# A helical minibinder against a Hamiltonella LuxR-type domain

The surface we are covering is a ridge of helix and loop, where an exposed phenylalanine sits beside a polar stretch rich in positive charge. It belongs to the HTH luxR-type domain-containing protein from Hamiltonella, and our 90-residue binder meets it with its second and third helices.

Target sequence: MDPPVDTFTEKELDIIFYAFQKLSPKDIGIKLSLFHRTVENRLQGIYDKIKVNSLDGLIEYCHTTGLDHHVPKKWLREGVGFFW

Starting binder: HLLRLIRLLRLRIVVRNLMNQKMKTIMKILRKIKKNPNLSETEVEDRIHDIAESLVKEALKIVPNVSRDDILTVTNEAAMAIYSKYKALN

Predicted structure:
């Protein structure tokens, strides 16, 4: 079983971060300045990579593999900002 | 990796060159989209993204072995560029 942080690219991790917050592909696209079709295509690539077929499957994979212990630093800083 | 970065940069250059070569055709398509009042914002975005996908597909015949992640990045960049031209139409 691969380490979860090495499984996904940085761009894939960005998508996963917002998908866990239950944002639609269109809303994720707004957050990341991407066309919704690009978001959908990246999600499908993620599903294919880990052999699931849904967001629920992705969430289960991440919990089972411990991905929540390897959050990229940009995820940790996104909500606190750069105002210093 | 240096090889991945070289392929990514080459793909961007080829897509830009194809877009420039086909700009008259692209603008004709965009004007038809603009004139159609029945298209939703999402349908407009999908049609623009289709143009970008077509350009990237052609470019991949010249620059092979680009990763799926990088193909998606360049496709979105091309779609954003085409969308900017669409937004500039009146």
């Amino acid at each position: 079983m691969d380490p979860p942080v090495d499984t996904f690219t940085e761009k894939e991790l960005d998508i996963i971060f917002y998908a866990f917050q239950k944002l639609s592909p269109k809303d994720i696209g707004i957050k990341l300045s991407l066309f919704h079709r690009t978001v959908e295509n990246r999600l499908q690539g993620i599903y294919d990579k880990i052999k699931v077929n849904s967001l629920d499957g992705l969430i289960e994979y991440c919990h089972t593999t411990g991905l929540d212990h390897h959050v990229p630093k940009k995820w940790l800083r996104e909500g606190v900002g750069f105002f210093w | 990796h240096l090889l991945r970065l070289i392929r990514l940069l080459r793909l961007r250059i080829v897509v830009r060159n194809l877009m420039n070569q086909k700009m008259k055709t692209i603008m004709k398509i965009l004007r038809k989209i603009k004139k159609n009042p029945n298209l939703s914002e999402t349908e407009v975005e999908d049609r623009i993204h289709d143009i970008a996908e077509s350009l990237v597909k052609e470019a991949l015949k010249i620059v092979p072995n680009v990763s799926r992640d990088d193909i998606l990045t360049v496709t979105n960049e091309a779609a954003m560029a085409i969308y900017s031209k669409y937004k500039a139409l009146n």

On the target, that phenylalanine is F35, followed by H36, R37 and T38, with R42 further along the helix and K11 nearby. All structures and binding outcomes here are computational estimates, and none has been measured.

## 1. E53→D

We begin with E53→D in the binder's second helix, and the variant ranks better than the start. The shorter acid keeps the salt bridge to the target's R37, while the binder's H49 loses its hydrogen bond to target T38. These contacts do not explain the gain, but this becomes the running best.

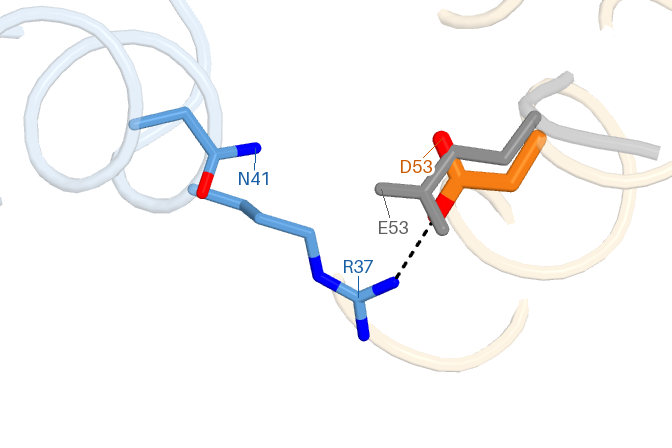
E53→D near target R37 and N41, with the old side chain gray, the new one orange and target residues blue. Throughout, dashed lines are the polar contacts of just the one model drawn; the text counts only contacts that most of the models share.

## 2. M80→H

With M80→H in the third helix, the design ranks far worse. Methionine rests against the target's F35; histidine does too, and adds a hydrogen bond to the backbone of target S33. Nothing in that exchange accounts for the drop, and we keep methionine.

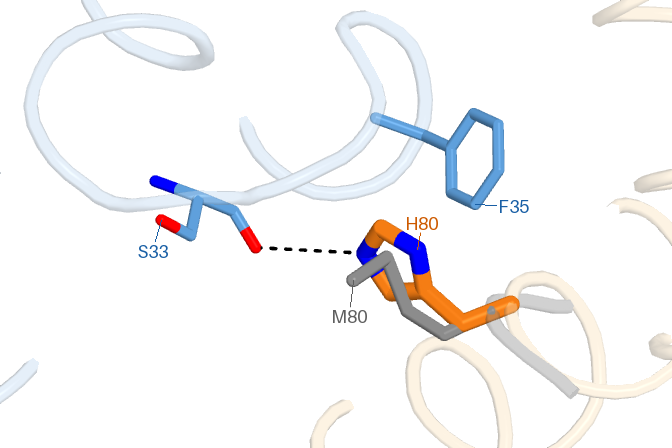
M80→H beside target S33 and F35.

## 3. K35→A

K35→A, in the binder's first helix, leaves the ranking about the same. Neither lysine nor alanine makes lasting contact with the target, which probably explains the indifference. The running best stands.

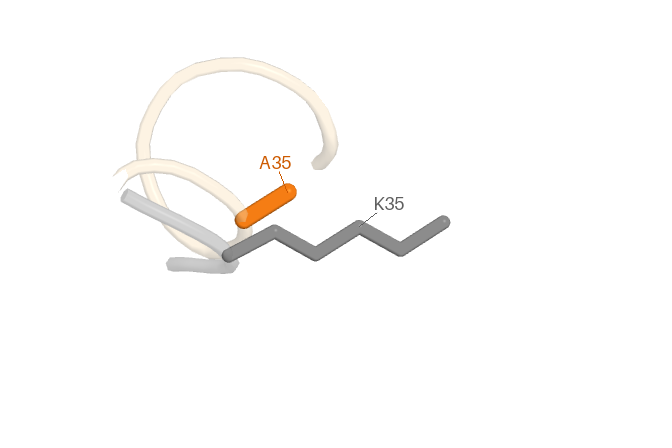
K35→A, with no target residue close enough to draw.

## 4. H49→Y and N76→D

Together, H49→Y and N76→D give what is expected to be a stronger binder. Histidine touches only the target's R37, whereas the larger tyrosine lies across F35, R37 and T38 and hydrogen-bonds to T38. Aspartate preserves asparagine's contacts, touching target L34 and hydrogen-bonding to T38 and the F35 backbone.

Elsewhere, the binder's M80 reaches L34, and its D53 lets go of R37. Broader aromatic coverage and extra negative charge could each help, so we cannot divide the credit. Both replacements go forward.

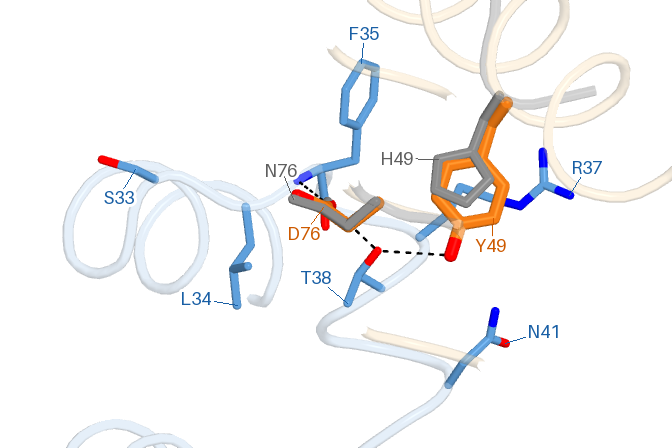
H49→Y and N76→D around target L34, F35, R37 and T38.

## 5. M80→I

The M80→I variant ranks worse than the running best. Methionine now touches both L34 and F35 on the target, but the shorter, branched isoleucine reaches only F35. The binder's I48 also comes against F35. Losing L34 may contribute, although histidine fared poorly here without having that contact to lose. Methionine stays.

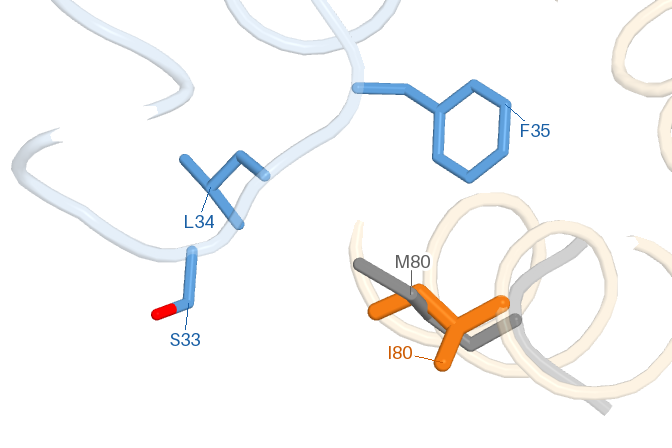
M80→I beside target S33, L34 and F35.

## 6. E45→H, D46→G, Y49→F and R68→S

Combining E45→H, D46→G, Y49→F and R68→S yields a design predicted to be a far weaker binder. Histidine still touches the target's F35. Glycine retains a backbone hydrogen bond to R37, but gives up aspartate's salt bridge there and its hydrogen bond to H36. Phenylalanine covers the same residues as tyrosine without bonding to T38, and serine loses arginine's contacts with target G45 and D48.

Several polar links vanish at once, so no single loss can take the blame. We keep none of these replacements.

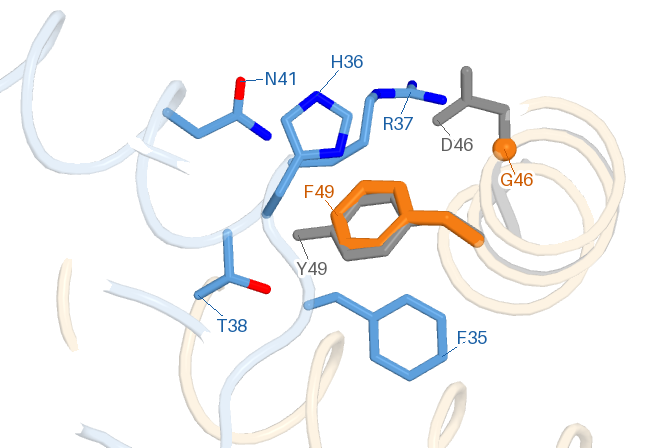
D46→G and Y49→F facing target F35, H36, R37 and T38.

## 7. E45→K

Reversing a charge with E45→K makes little difference to the ranking. Both side chains lean on the target's F35, and the binder's T42 gains a hydrogen bond to target K26. The carbon stem that the two residues share may matter more than the charged tip. Glutamate remains.

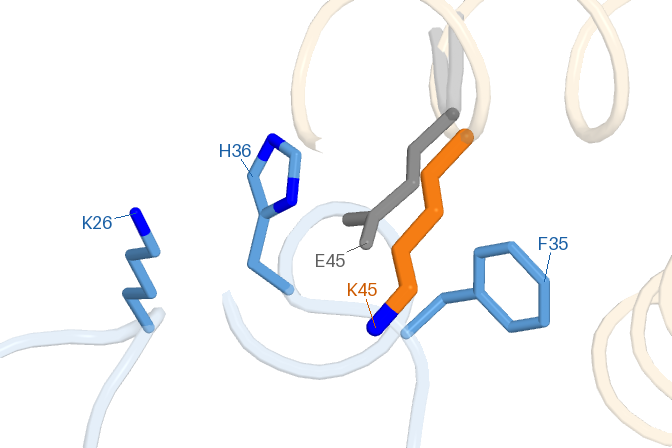
E45→K near target K26, F35 and H36.

## 8. E45→R, D50→N, L72→E and Y83→R

The variant carrying E45→R, D50→N, L72→E and Y83→R ranks far worse. Both arginines maintain contact with the target's F35. Asparagine reduces the salt bridge with R37 to a hydrogen bond. Leucine lies against target N41 and R42, while glutamate engages only N41, hydrogen-bonding to it.

The binder's Y49 also shifts from T38 to N41, and its D46 loses the backbone bond to R37. Added positive charge near a basic surface and a disturbed central fit are both plausible causes. The running best is unchanged.

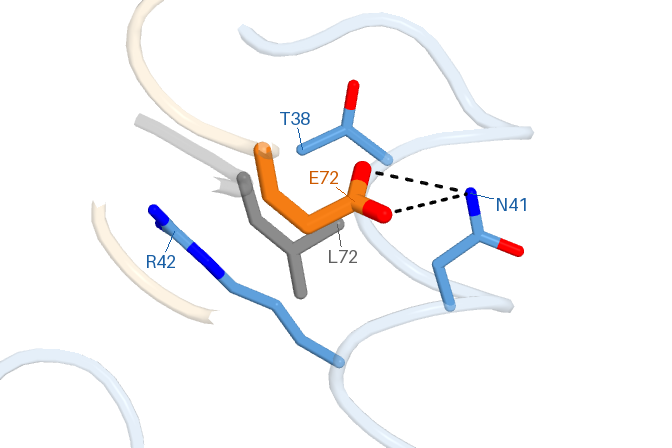
L72→E near target T38, N41 and R42.

## 9. K85→Y

After K85→Y, the design ranks about level with the running best. This position is on the third helix, yet neither side chain settles against the target, so the new ring apparently has nothing to cover. We retain lysine.

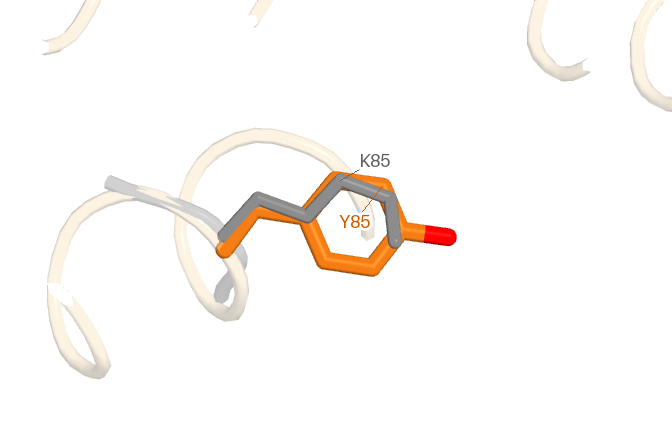
K85→Y, with no target residue within drawing range.

## 10. T73→E

T73→E is expected to make a weaker binder. Threonine nestles against the target's K11 and hydrogen-bonds to R42; glutamate forms a salt bridge with K11 but abandons R42. The binder's R68 also trades its salt bridge with target D48 for a bond to the N41 backbone, and its D69 loses close packing against target T9. The new charge pair seems not to repay that rearrangement, and threonine stays.

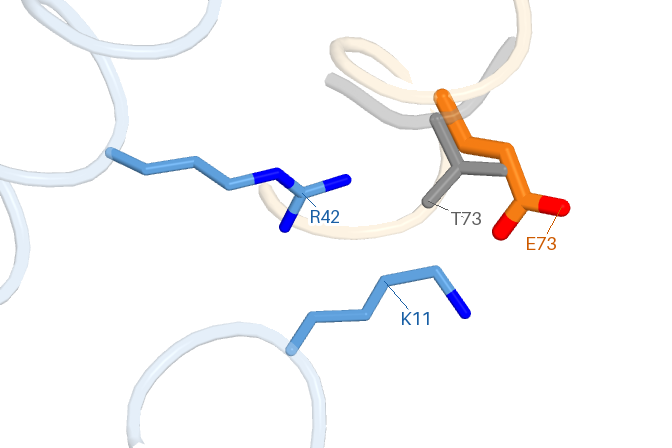
T73→E beside target K11 and R42.

## 11. D46→Q and T73→D

Pairing D46→Q with T73→D ranks far worse. Aspartate at 73 forms salt bridges with the target's K11 and R42. Glutamine at 46, however, only grazes R37, surrendering the old bonds to H36 and R37. The binder's Y49 and R68 again lose their respective bonds to T38 and D48, and bond to N41 instead.

Losing D46 is a plausible cause, though the two replacements are not tested separately. Neither is kept.

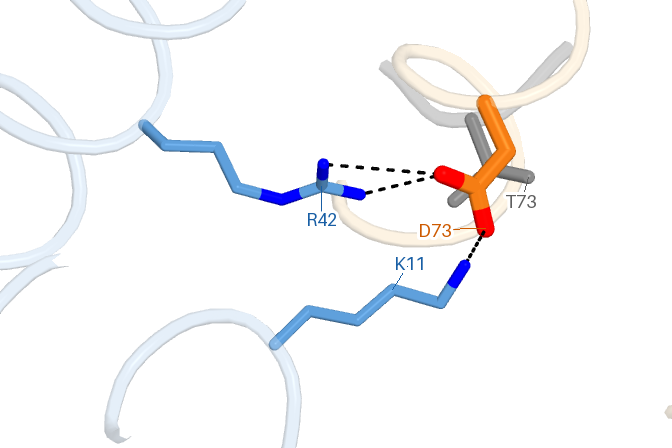
T73→D next to target K11 and R42.

## 12. I29→K, R68→Q, T75→I and M80→H

Next come I29→K, R68→Q, T75→I and M80→H, and this variant ranks better. Positions 29 and 75 make no sustained target contact before or after. Glutamine gives up arginine's contacts with target G45 and D48, so that salt bridge appears dispensable. Histidine keeps F35, loses L34 and hydrogen-bonds to the target's S33 backbone.

Those are the contacts histidine made in variant 2, when it ranked far worse. Its effect may depend on its surroundings, or the other replacements may outweigh a cost; the contacts cannot tell us. All four enter the running best.

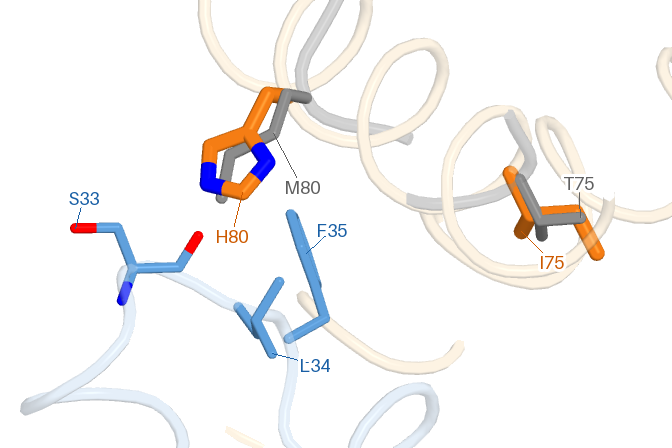
M80→H and T75→I, shown with target S33, L34 and F35.

## 13. Y49→K and D69→P

With Y49→K and D69→P, the ranking is far worse. The variant cannot be placed reliably on the target, so we reason from what is removed. Tyrosine spans target F35, R37 and T38, while aspartate bonds to T9 and R42, despite lying near the like-charged E12. Lysine might be repelled by R37, and proline cannot supply a backbone amide hydrogen or a salt bridge. We discard both.

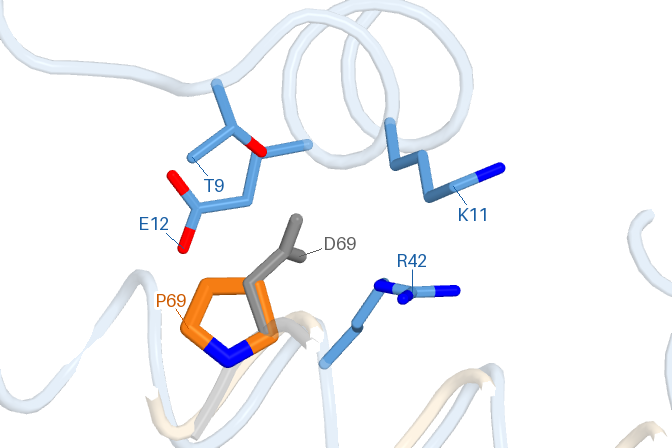
D69→P near target T9, K11, E12 and R42, with the variant overlaid on the earlier design's pose.

## 14. P37→G and I82→L

P37→G in a binder loop and I82→L in its third helix produce no clear change in rank. Neither position holds a contact with the target, before or after, consistent with the flat result. The running best stays in place.

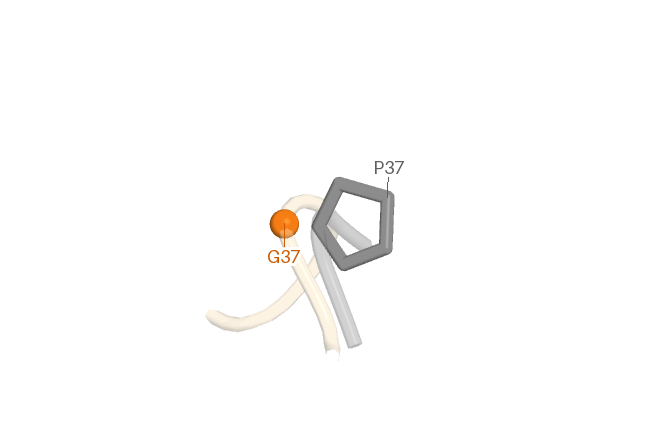
P37→G, with no target residue near enough to show.

## 15. D46→K and Y49→N

A far weaker binder is predicted for D46→K with Y49→N. No dependable bound arrangement emerges. Lysine puts a positive charge where aspartate bonded to the target's H36 and R37, and asparagine is probably too small to span F35 through T38 as tyrosine does. Either could undermine the fit, and neither is carried forward.

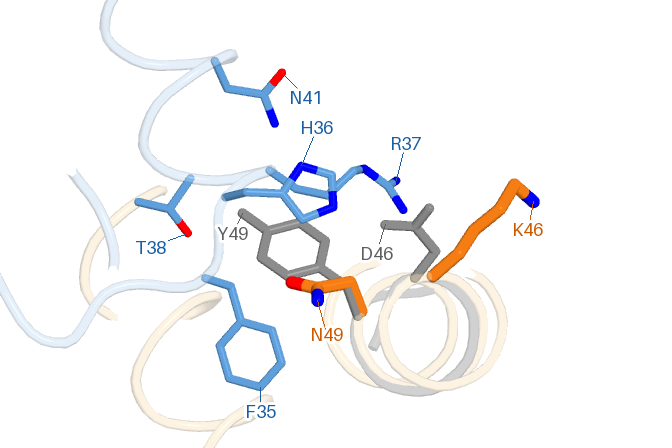
D46→K and Y49→N near target F35, H36, R37 and T38, with the variant overlaid on the earlier design's pose.

## 16. Y49→F and L72→F

Y49→F with L72→F ranks about the same as the running best. At 49, the ring still covers the target's F35, R37 and T38, without the hydrogen bond. At 72, phenylalanine rests on N41 and R42 as leucine does, and the binder's I48 gains contact with F35.

This suggests that the ring at 49 matters more than its hydroxyl, although the second replacement could mask a loss. We keep tyrosine and leucine.

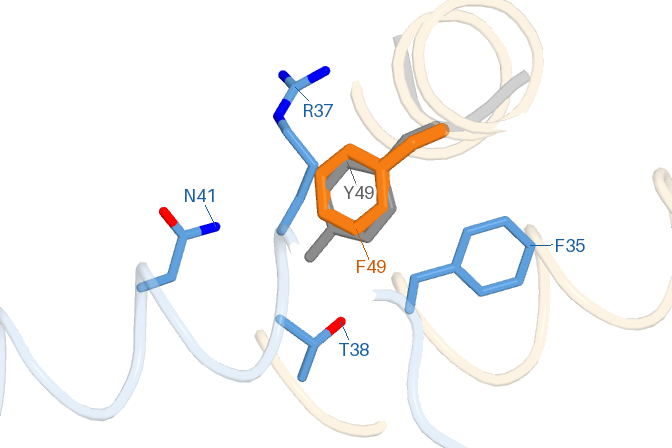
Y49→F against target F35, R37, T38 and N41.

## 17. E45→D, Y49→T, T73→N and A79→N

The combination of E45→D, Y49→T, T73→N and A79→N ranks far worse. Its position on the target is too uncertain for us to read new contacts. In the running best, E45 forms a salt bridge with target K26; E45, Y49 and A79 all touch F35; and T73 meets K11 and R42. Shorter or more polar side chains may spoil the enclosure of F35, though no replacement is isolated. None is kept.

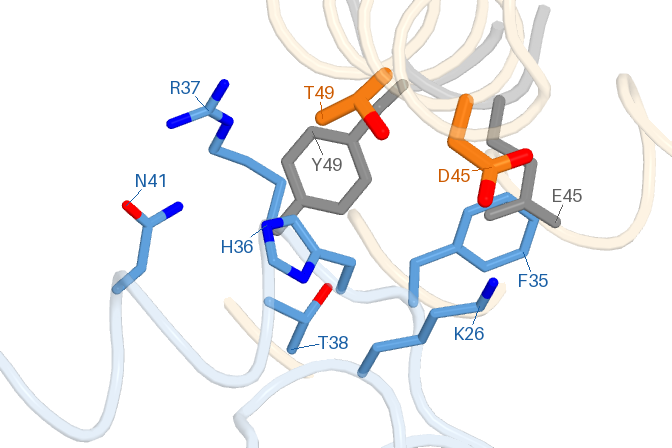
Y49→T and E45→D near target K26, F35, R37 and T38, with the variant overlaid on the earlier design's pose.

## What this target wants

The overall best is variant 12, which carries I29→K, H49→Y, E53→D, R68→Q, T75→I, N76→D and M80→H. It ranks far better than the start, and its interface is predicted with confidence.

Final binder: HLLRLIRLLRLRIVVRNLMNQKMKTIMKKLRKIKKNPNLSETEVEDRIYDIADSLVKEALKIVPNVSQDDILTVIDEAAHAIYSKYKALN

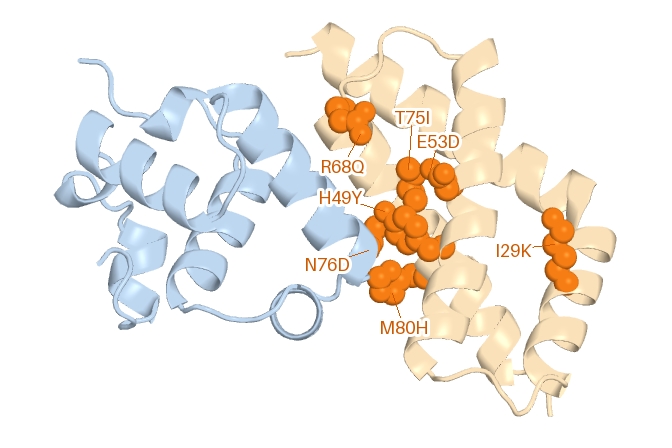
The final complex, with the target pale blue, the binder pale orange and side chains that differ from the start as orange spheres.

The predictions favor an aromatic ring at binder position 49, spanning the target's F35, R37 and T38. The binder's E45, A79, H80 and Y83 complete the enclosure of F35. Position 45 tolerates another long side chain, while the best choice at 80 may depend on the rest of the design.

Around that core, the favored design uses short acids: D46 at the target's H36 and R37, D50 at R37, D69 at T9 and R42, and D76 at T38 and the F35 backbone. It also has a hydrophobic residue at 72, against target N41 and R42, and a small, neutral threonine at 73, between K11 and R42.

The predictions discourage a nonaromatic residue at 49 and the removal of the acids at 46, 50 or 69, though all of that evidence comes from combined replacements. They also discourage an acid at 73: even on this basic surface, a new salt bridge can come with a poorer predicted fit.